The target was a DUF2500 family protein from Bacillota.

Target sequence: MKKEEAIIRVEATLVNKQTANYNAVEGLEDPMEMYELDFEANGKIVSFEVSIFEYQVVEVGMKGLLVYKGVDLISFGNWIKDFKMK

Starting nanobody (VHH), numbered sequentially along the chain: QWQLVESGGGLVQAGGSLRLSCTASGFTSPIDIMAWYRQTAGNEREWVAFITNSGSTVYAKSVKGRFTISRDNAKNTVYLQMNSLKPEDTAVYYCATWLKPEGHVSEPHWGQGTPVTVSS

Predicted complex (target, then binder):
Amino acid sequence: MKKEEAIIRVEATLVNKQTANYNAVEGLEDPMEMYELDFEANGKIVSFEVSIFEYQVVEVGMKGLLVYKGVDLISFGNWIKDFKMK
Amino acid sequence: QWQLVESGGGLVQAGGSLRLSCTASGFTSPIDIMAWYRQTAGNEREWVAFITNSGSTVYAKSVKGRFTISRDNAKNTVYLQMNSLKPEDTAVYYCATWLKPEGHVSEPHWGQGTPVTVSS
Repeated sequence: MKKEEAIIRVEATLVNKQTANYNAVEGLEDPMEMYELDFEANGKIVSFEVSIFEYQVVEVGMKGLLVYKGVDLISFGNWIKDFKMK
Repeated sequence: QWQLVESGGGLVQAGGSLRLSCTASGFTSPIDIMAWYRQTAGNEREWVAFITNSGSTVYAKSVKGRFTISRDNAKNTVYLQMNSLKPEDTAVYYCATWLKPEGHVSEPHWGQGTPVTVSS
């Protein structure tokens, strides 16, 4: 029996994308910018941190096959391919 | 104890308009995404429109251009303005909310639904 998380394949809609600046301590001069994609599938929202490259190729409203494993986005439609595939 | 209270449903003639409201109260964390879903008999709930806390919106193709979602964050209230209604819009409309997630999956909170009937 495998103990790894299963790969999930589900039709999803990108419903939100956002950036966030992370300051671990007040006074940081160069906050870390994070890119997040939020997908709706079957009444749930599943969220992933991605790079600017994935972030830039998708727009809210796009619908397609979302493939992920645990917290790792693998692909979304034809726009994101092999992001965390290994 | 959280609540989602929908209102504004009813009977309307085709081509008419309705405005749905949903007010959230008693949530212990900020509401991130609010949405409207609808359900017809014998079918799964389908999403209609989403709105984020910053005001970004997404619409299902079947309602785009006819329905407008909006929210008032001070009142924790989401609205659905439904114009040019068609008999196909007949459904029970559900309010849904998602809190800002602490993990990567957020489960929705559902209202009890408000029925909308569009007669021809």

Nothing was measured at the bench; all structures and outcomes here are computed predictions.

The first variant made the replacement Trp98→Ala in the binder's CDR3 loop. The starting design had no reliable predicted position on the target, so no contacts could be assigned to the tryptophan. The variant ranked lower than the start, which remained the running best. Its position was uncertain too, leaving no contacts to explain the cost of removing the aromatic ring.

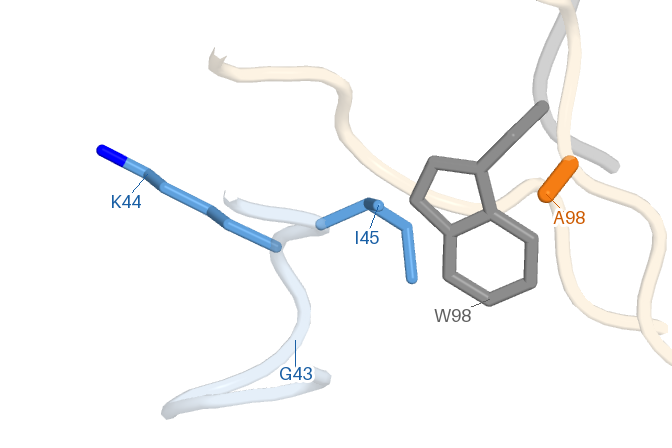
Trp98→Ala is shown with the old side chain in gray, the new one in orange, and target residues Gly43, Lys44 and Ile45 in blue. These views use one predicted model apiece and draw its polar contacts as dashes; the description keeps to bonds found in a majority of the models.

Val58→Ile added a carbon to a CDR2 side chain whose partners were likewise unknown. The ranking stayed about level, and the starting design was kept. This conservative replacement still left the nanobody without a settled placement.

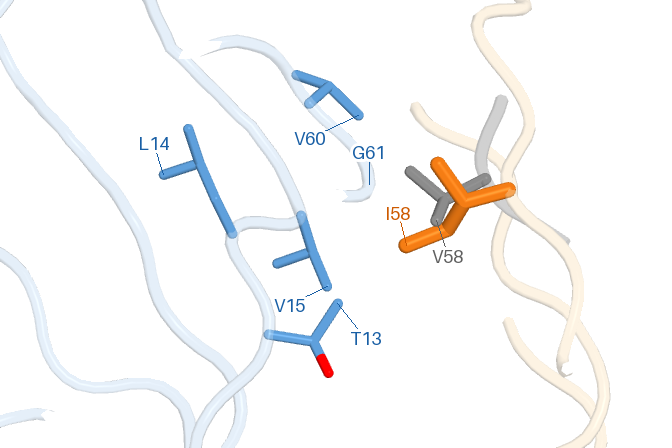
Val58→Ile is shown with target residues Thr13, Leu14, Val15, Val60 and Gly61.

In CDR3, Pro108→Thr exchanged a rigid ring, with no assignable contacts, for a small polar side chain. This variant scored below the running best. It could not be placed reliably either, though losing proline's restraint on the backbone may have loosened the loop.

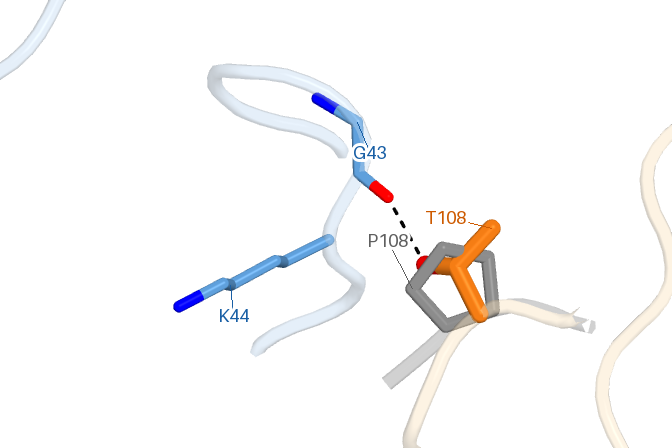
Pro108→Thr appears beside the target's Gly43 and Lys44.

Pro108→Tyr put a large aromatic side chain at the same position. The modelled interaction got weaker. No dependable contacts emerged, but with two very different substitutes falling short, the proline itself seemed to be useful.

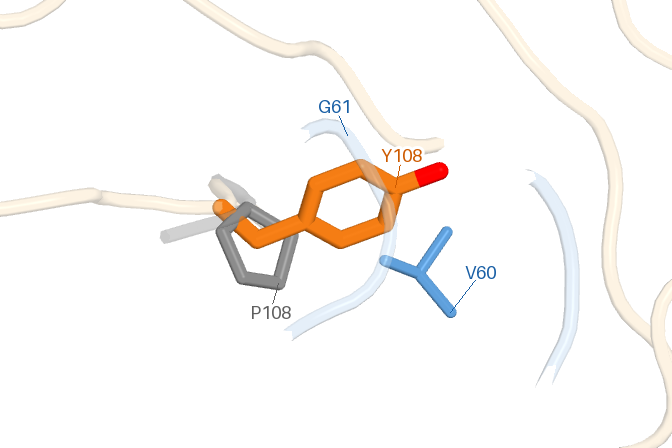
Pro108→Tyr is shown near target Val60 and Gly61, with the old binder laid onto the new pose.

The next variant combined Ile33→Leu in CDR1 with Val58→Asn in CDR2, neither old residue having a known partner. It ranked worse than the running best, and its placement stayed uncertain. One replacement moved a side-chain branch and the other made a hydrophobic position polar, but their effects could not be separated.

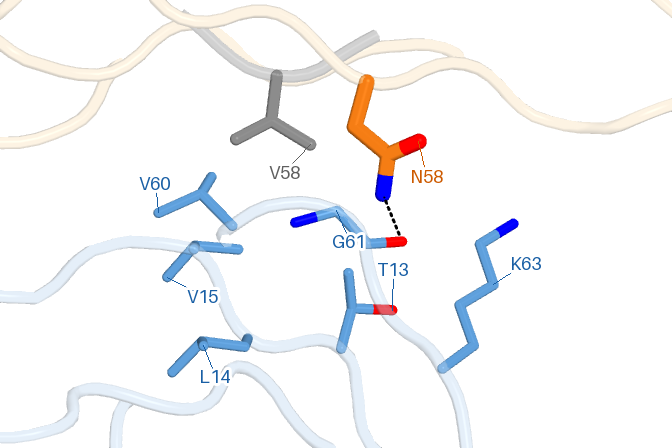
Val58→Asn is shown with target residues Thr13, Leu14, Val15, Val60, Gly61 and Lys63.

His104→Thr replaced a CDR3 imidazole, also without defined contacts, with a smaller side chain bearing a hydroxyl. The variant ranked higher and became the running best. The nanobody now had a credible position, in which its Thr104 formed a backbone-to-backbone hydrogen bond with target Ser47 and rested against target Phe48. Both partners lie in a β-strand. Threonine branches at its β-carbon and favors an extended backbone, so it plausibly helped CDR3 pair with that strand.

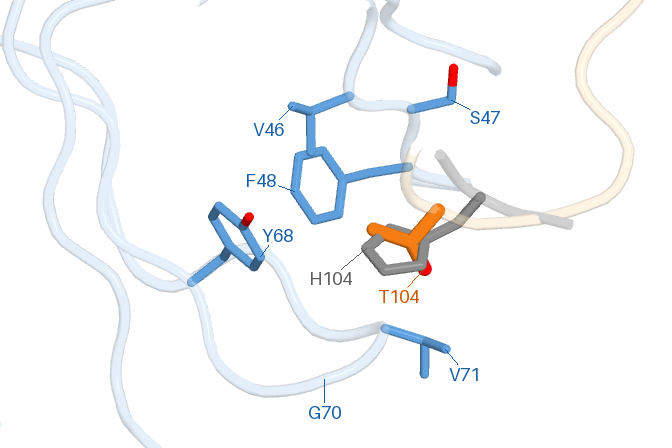
His104→Thr appears among target residues Val46, Ser47, Phe48, Tyr68, Gly70 and Val71.

Thr104→Met then placed a long, flexible side chain where threonine had met the target's Ser47 and Phe48. It scored below the running best. The binding position became uncertain again, perhaps because methionine, like histidine, lacks threonine's compact, β-branched shape and its hydroxyl.

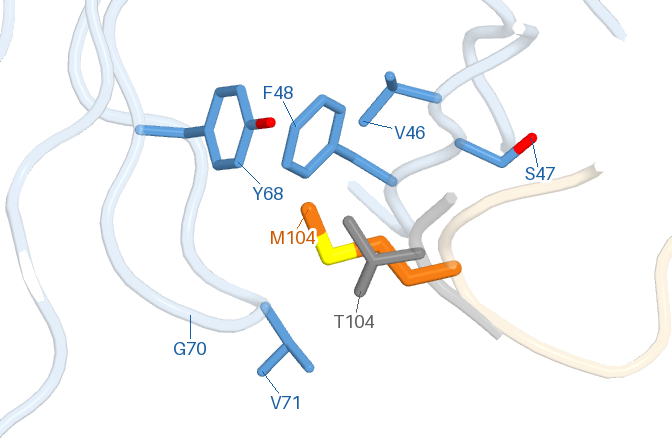
Thr104→Met appears among target residues Val46, Ser47, Phe48, Tyr68, Gly70 and Val71.

Further along CDR3, Ser106→Val altered a residue whose backbone was hydrogen-bonded to the backbone of target Ile45. The modelled interaction became far weaker, and the nanobody could no longer be placed with confidence. Valine generally suits strands, so strand preference alone could not account for this. The serine hydroxyl may have mattered, although no target contact showed how.

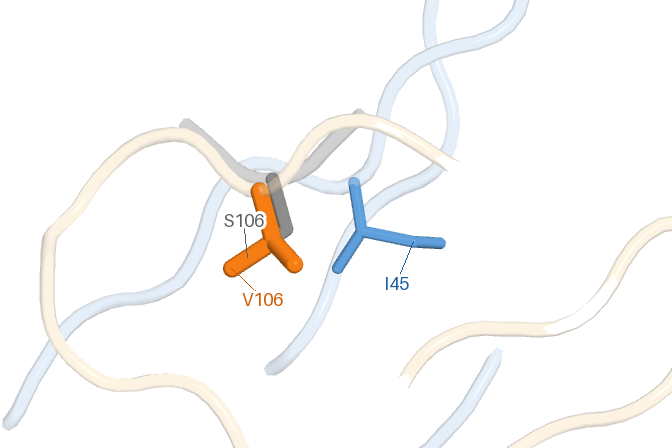
Ser106→Val is shown beside the target's Ile45.

Glu107→Gln removed the charge from a CDR3 residue that lay against target Lys44 and formed a salt bridge with it. This variant ranked lower, and its placement was unreliable. Glutamine is nearly the same size and shape as glutamate, which made the lost attraction to the lysine the likeliest cause.

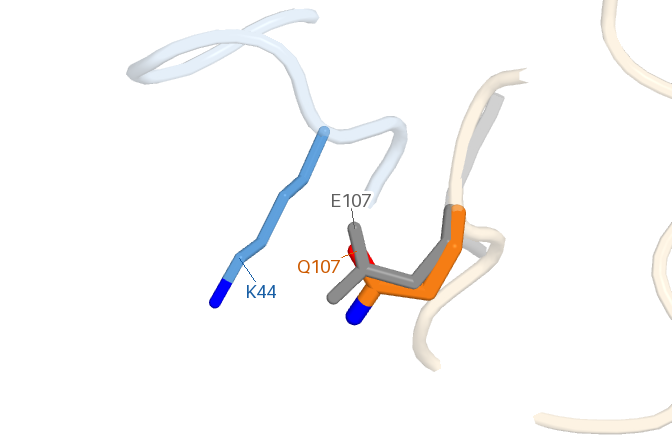
Glu107→Gln is shown beside the target's Lys44.

Pro101→Tyr changed a CDR3 proline that sat against target Ser47. The result ranked far below the running best, with no trustworthy arrangement of the complex. The proline may have held the loop in a useful bend, or tyrosine may have been too bulky for the site; this variant could not distinguish the two.

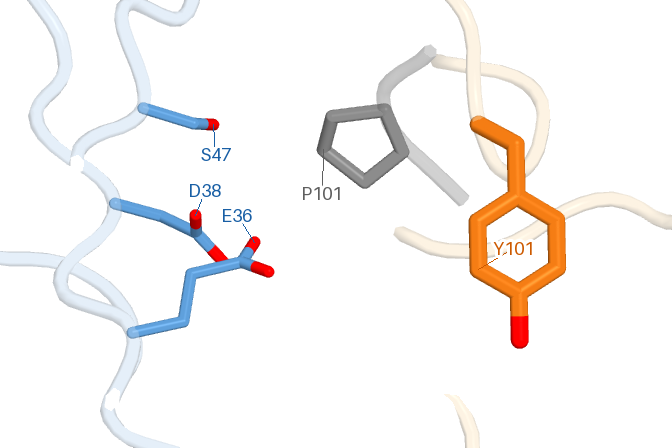
Pro101→Tyr appears with target residues Glu36, Asp38 and Ser47.

Ser106→Thr added a methyl group to the binder residue paired with the backbone of target Ile45. The modelled interaction got stronger, and Thr106 joined Thr104 in the running best. The backbone hydrogen bond persisted, while the binder's Trp98 lost its contact with target Lys44, so the contacts did not explain the gain. Considered alongside valine, the result suggested that β-branching helped here provided the hydroxyl was kept.

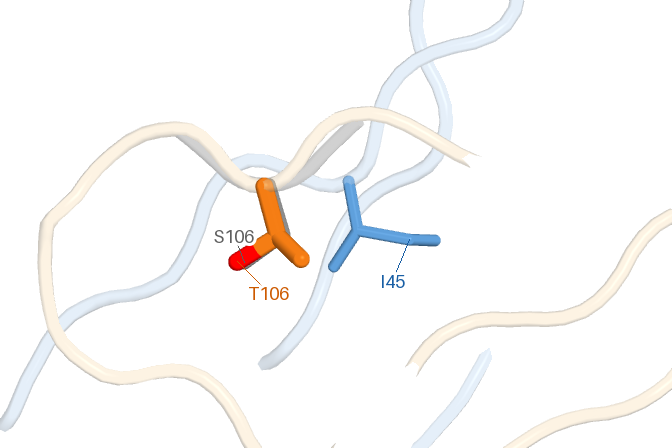
Ser106→Thr is shown beside the target's Ile45.

Pro108→His revisited the binder proline that could now be seen resting on target Gly43. The variant ranked far worse, and no firm placement remained. Glycine has no side chain and lets a compact ring approach its backbone closely. Histidine probably fitted less well there and, like threonine and tyrosine earlier, gave up proline's rigidity.

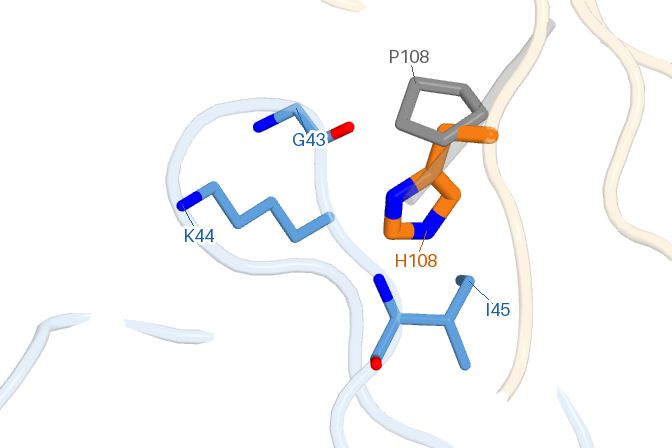
Pro108→His is shown with target Gly43, Lys44 and Ile45, the variant having been laid onto the earlier design's pose.

Trp98→Leu substituted a smaller aliphatic side chain for the binder's indole ring, which touched target Ile45. It scored far below the running best. The binding position was again in doubt. Together with the alanine variant, this suggested that hydrophobic character alone was insufficient and that the site favored a broad, flat ring.

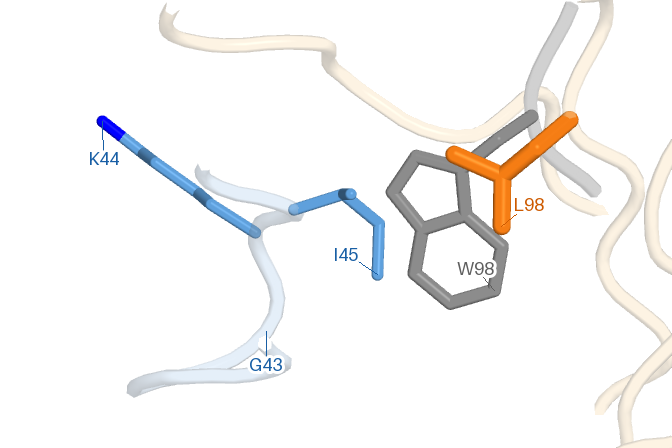
Trp98→Leu appears with target residues Gly43, Lys44 and Ile45.

Trp98→Tyr exchanged the same indole, next to target Ile45, for a phenol. This variant ranked better and was carried forward as the running best. The binder's Tyr98 lay against target Gly43, Lys44 and Ile45 and made a hydrogen bond to the Gly43 backbone. Tyrosine appeared to preserve the aromatic surface while adding a hydroxyl suited to the place where the target's loop runs into its strand.

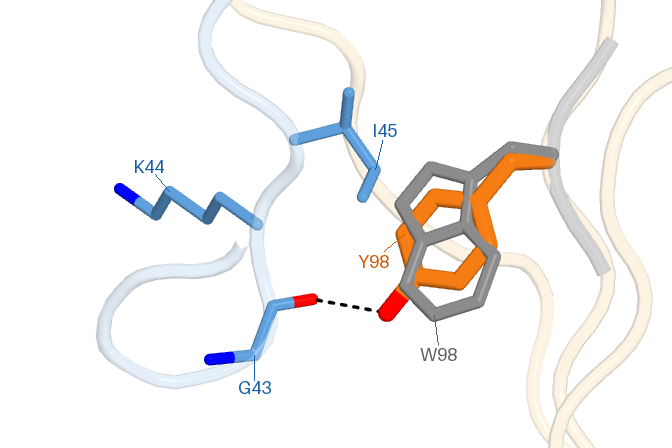
Trp98→Tyr appears with target residues Gly43, Lys44 and Ile45.

Thr104→Ile put a larger, wholly hydrophobic branched side chain at the binder position that met target Ser47 and Phe48. The modelled interaction weakened. Isoleucine kept the backbone bond to Ser47 but leaned on target Tyr68 and Val71 instead of Phe48, and the binder's Ile33 gained a contact with target Ile45. New hydrophobic contacts evidently did not guarantee a better design, and threonine's hydroxyl or smaller size probably counted for more.

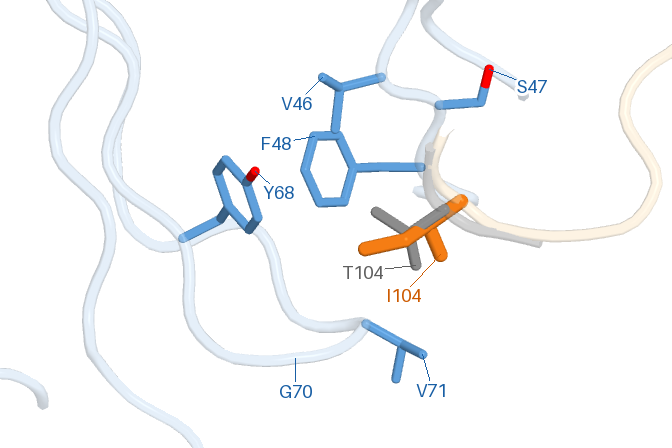
Thr104→Ile is shown among target residues Val46, Ser47, Phe48, Tyr68, Gly70 and Val71.

Thr104→Gly removed the side chain that touched target Phe48 altogether. The variant ranked lower than the running best. The backbone bond to target Ser47 survived, and binder Ile33 again reached target Ile45, but the Phe48 contact was gone. Lost packing and a more flexible backbone were both plausible costs.

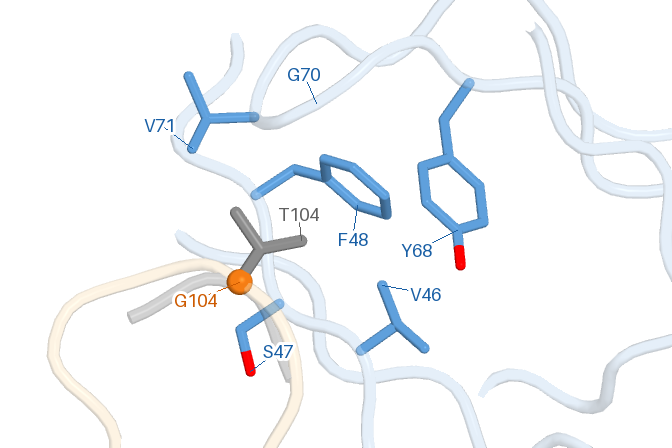
Thr104→Gly is shown among target residues Val46, Ser47, Phe48, Tyr68, Gly70 and Val71.

Thr106→Ser restored the binder's original residue at the position hydrogen-bonded to target Ile45, this time with Tyr98 present in the binder. It ranked far worse, so threonine stayed. Serine made the same backbone bond, and the contacts offered no explanation for so large a drop. As before, threonine's branch may have helped hold this stretch of CDR3 extended.

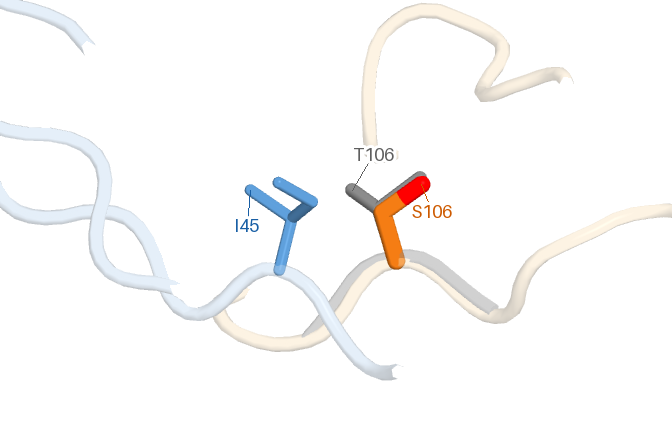
Thr106→Ser is shown beside the target's Ile45.

Val58→Leu in CDR2 and Glu107→Asp in CDR3 were made together. The valine had touched target Val15 and Val60, while the glutamate had both packed against target Lys44 and paired with its charge. The variant scored above the running best and took its place. Binder Leu58 kept the valine's partners and also reached target Gly61, and binder Asp107 retained the salt bridge without the packing. Elsewhere, the binder's framework Trp47 lost contact with target Glu40. Leucine may have covered the hydrophobic patch more fully, or the shorter acid may have formed its bridge with less loss of freedom, but neither replacement was tested alone.

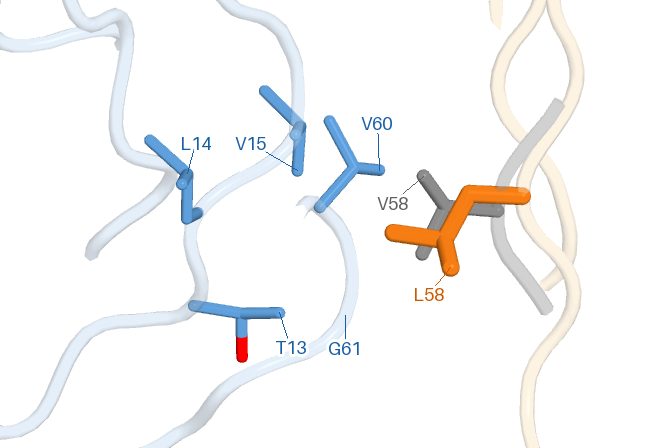
Val58→Leu appears with target residues Thr13, Leu14, Val15, Val60 and Gly61.

Asp32→Arg reversed the charge of a CDR1 residue that sat near the similarly negative target Asp38. The ranking was essentially unchanged, and the replacement was not kept. The binder's Arg32 formed salt bridges with target Glu36 and Asp38, an apparent improvement that the outcome did not reflect. The cost of stripping water from these charges and ordering a long side chain may have cancelled the attraction.

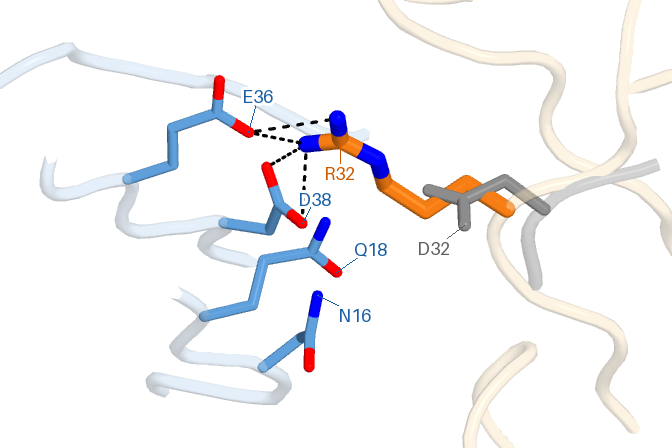
Asp32→Arg appears with target residues Asn16, Gln18, Glu36 and Asp38.

The best design overall carried Val58→Leu, Trp98→Tyr, His104→Thr, Ser106→Thr and Glu107→Asp. It ranked far higher than the start and had a confidently predicted interface.

Final sequence: QWQLVESGGGLVQAGGSLRLSCTASGFTSPIDIMAWYRQTAGNEREWVAFITNSGSTLYAKSVKGRFTISRDNAKNTVYLQMNSLKPEDTAVYYCATYLKPEGTVTDPHWGQGTPVTVSS

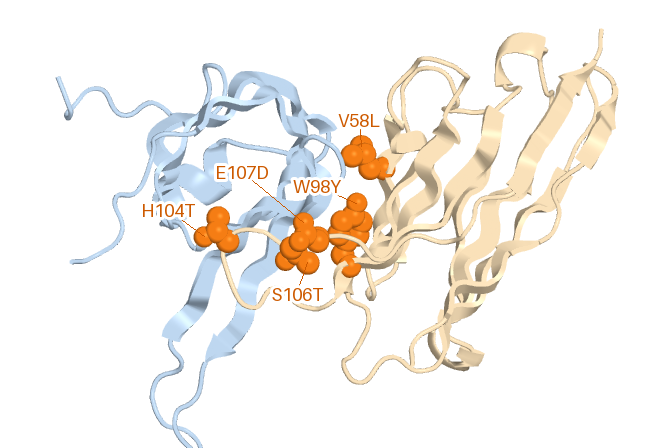
The whole final complex is shown with the target in pale blue, the binder in pale orange, and side chains that differ from the start as orange spheres.

Above all, the predictions favored a binder whose CDR3 ran alongside the target strand from Lys44 to Phe48, with binder positions 104 and 106 pairing backbone to backbone with target Ser47 and Ile45. Threonine was the best residue tried at both, probably because it combines a β-branch with a hydroxyl. In the final complex, binder Thr104 also touched target Phe48 and Tyr68 and hydrogen-bonded to the backbone of target Gly70. Around this pairing, the preferred binder residues were tyrosine at 98 against target Gly43 to Ile45, an acid at 107 for target Lys44, and prolines at 101 and 108 against target Ser47 and Gly43, respectively.

Outside CDR3, the predictions were consistent with a hydrophobic residue at binder position 58, facing target Val15 and Val60. Other parts of the interface were never varied: binder Tyr37 met target Glu40 and Gly43, binder Phe50 met target Val15 and Glu40, and binder Trp47, Thr52 and Val105 met target Thr13, Asn16 and Lys44, respectively. Reversing the charge at binder position 32 brought no predicted benefit. The binder changes that the predictions argued against were removing the aromatic ring at 98, replacing the proline at 101 or 108, enlarging or deleting the threonine side chain at 104, giving up either the hydroxyl or the branch at 106, and neutralizing the acid at 107.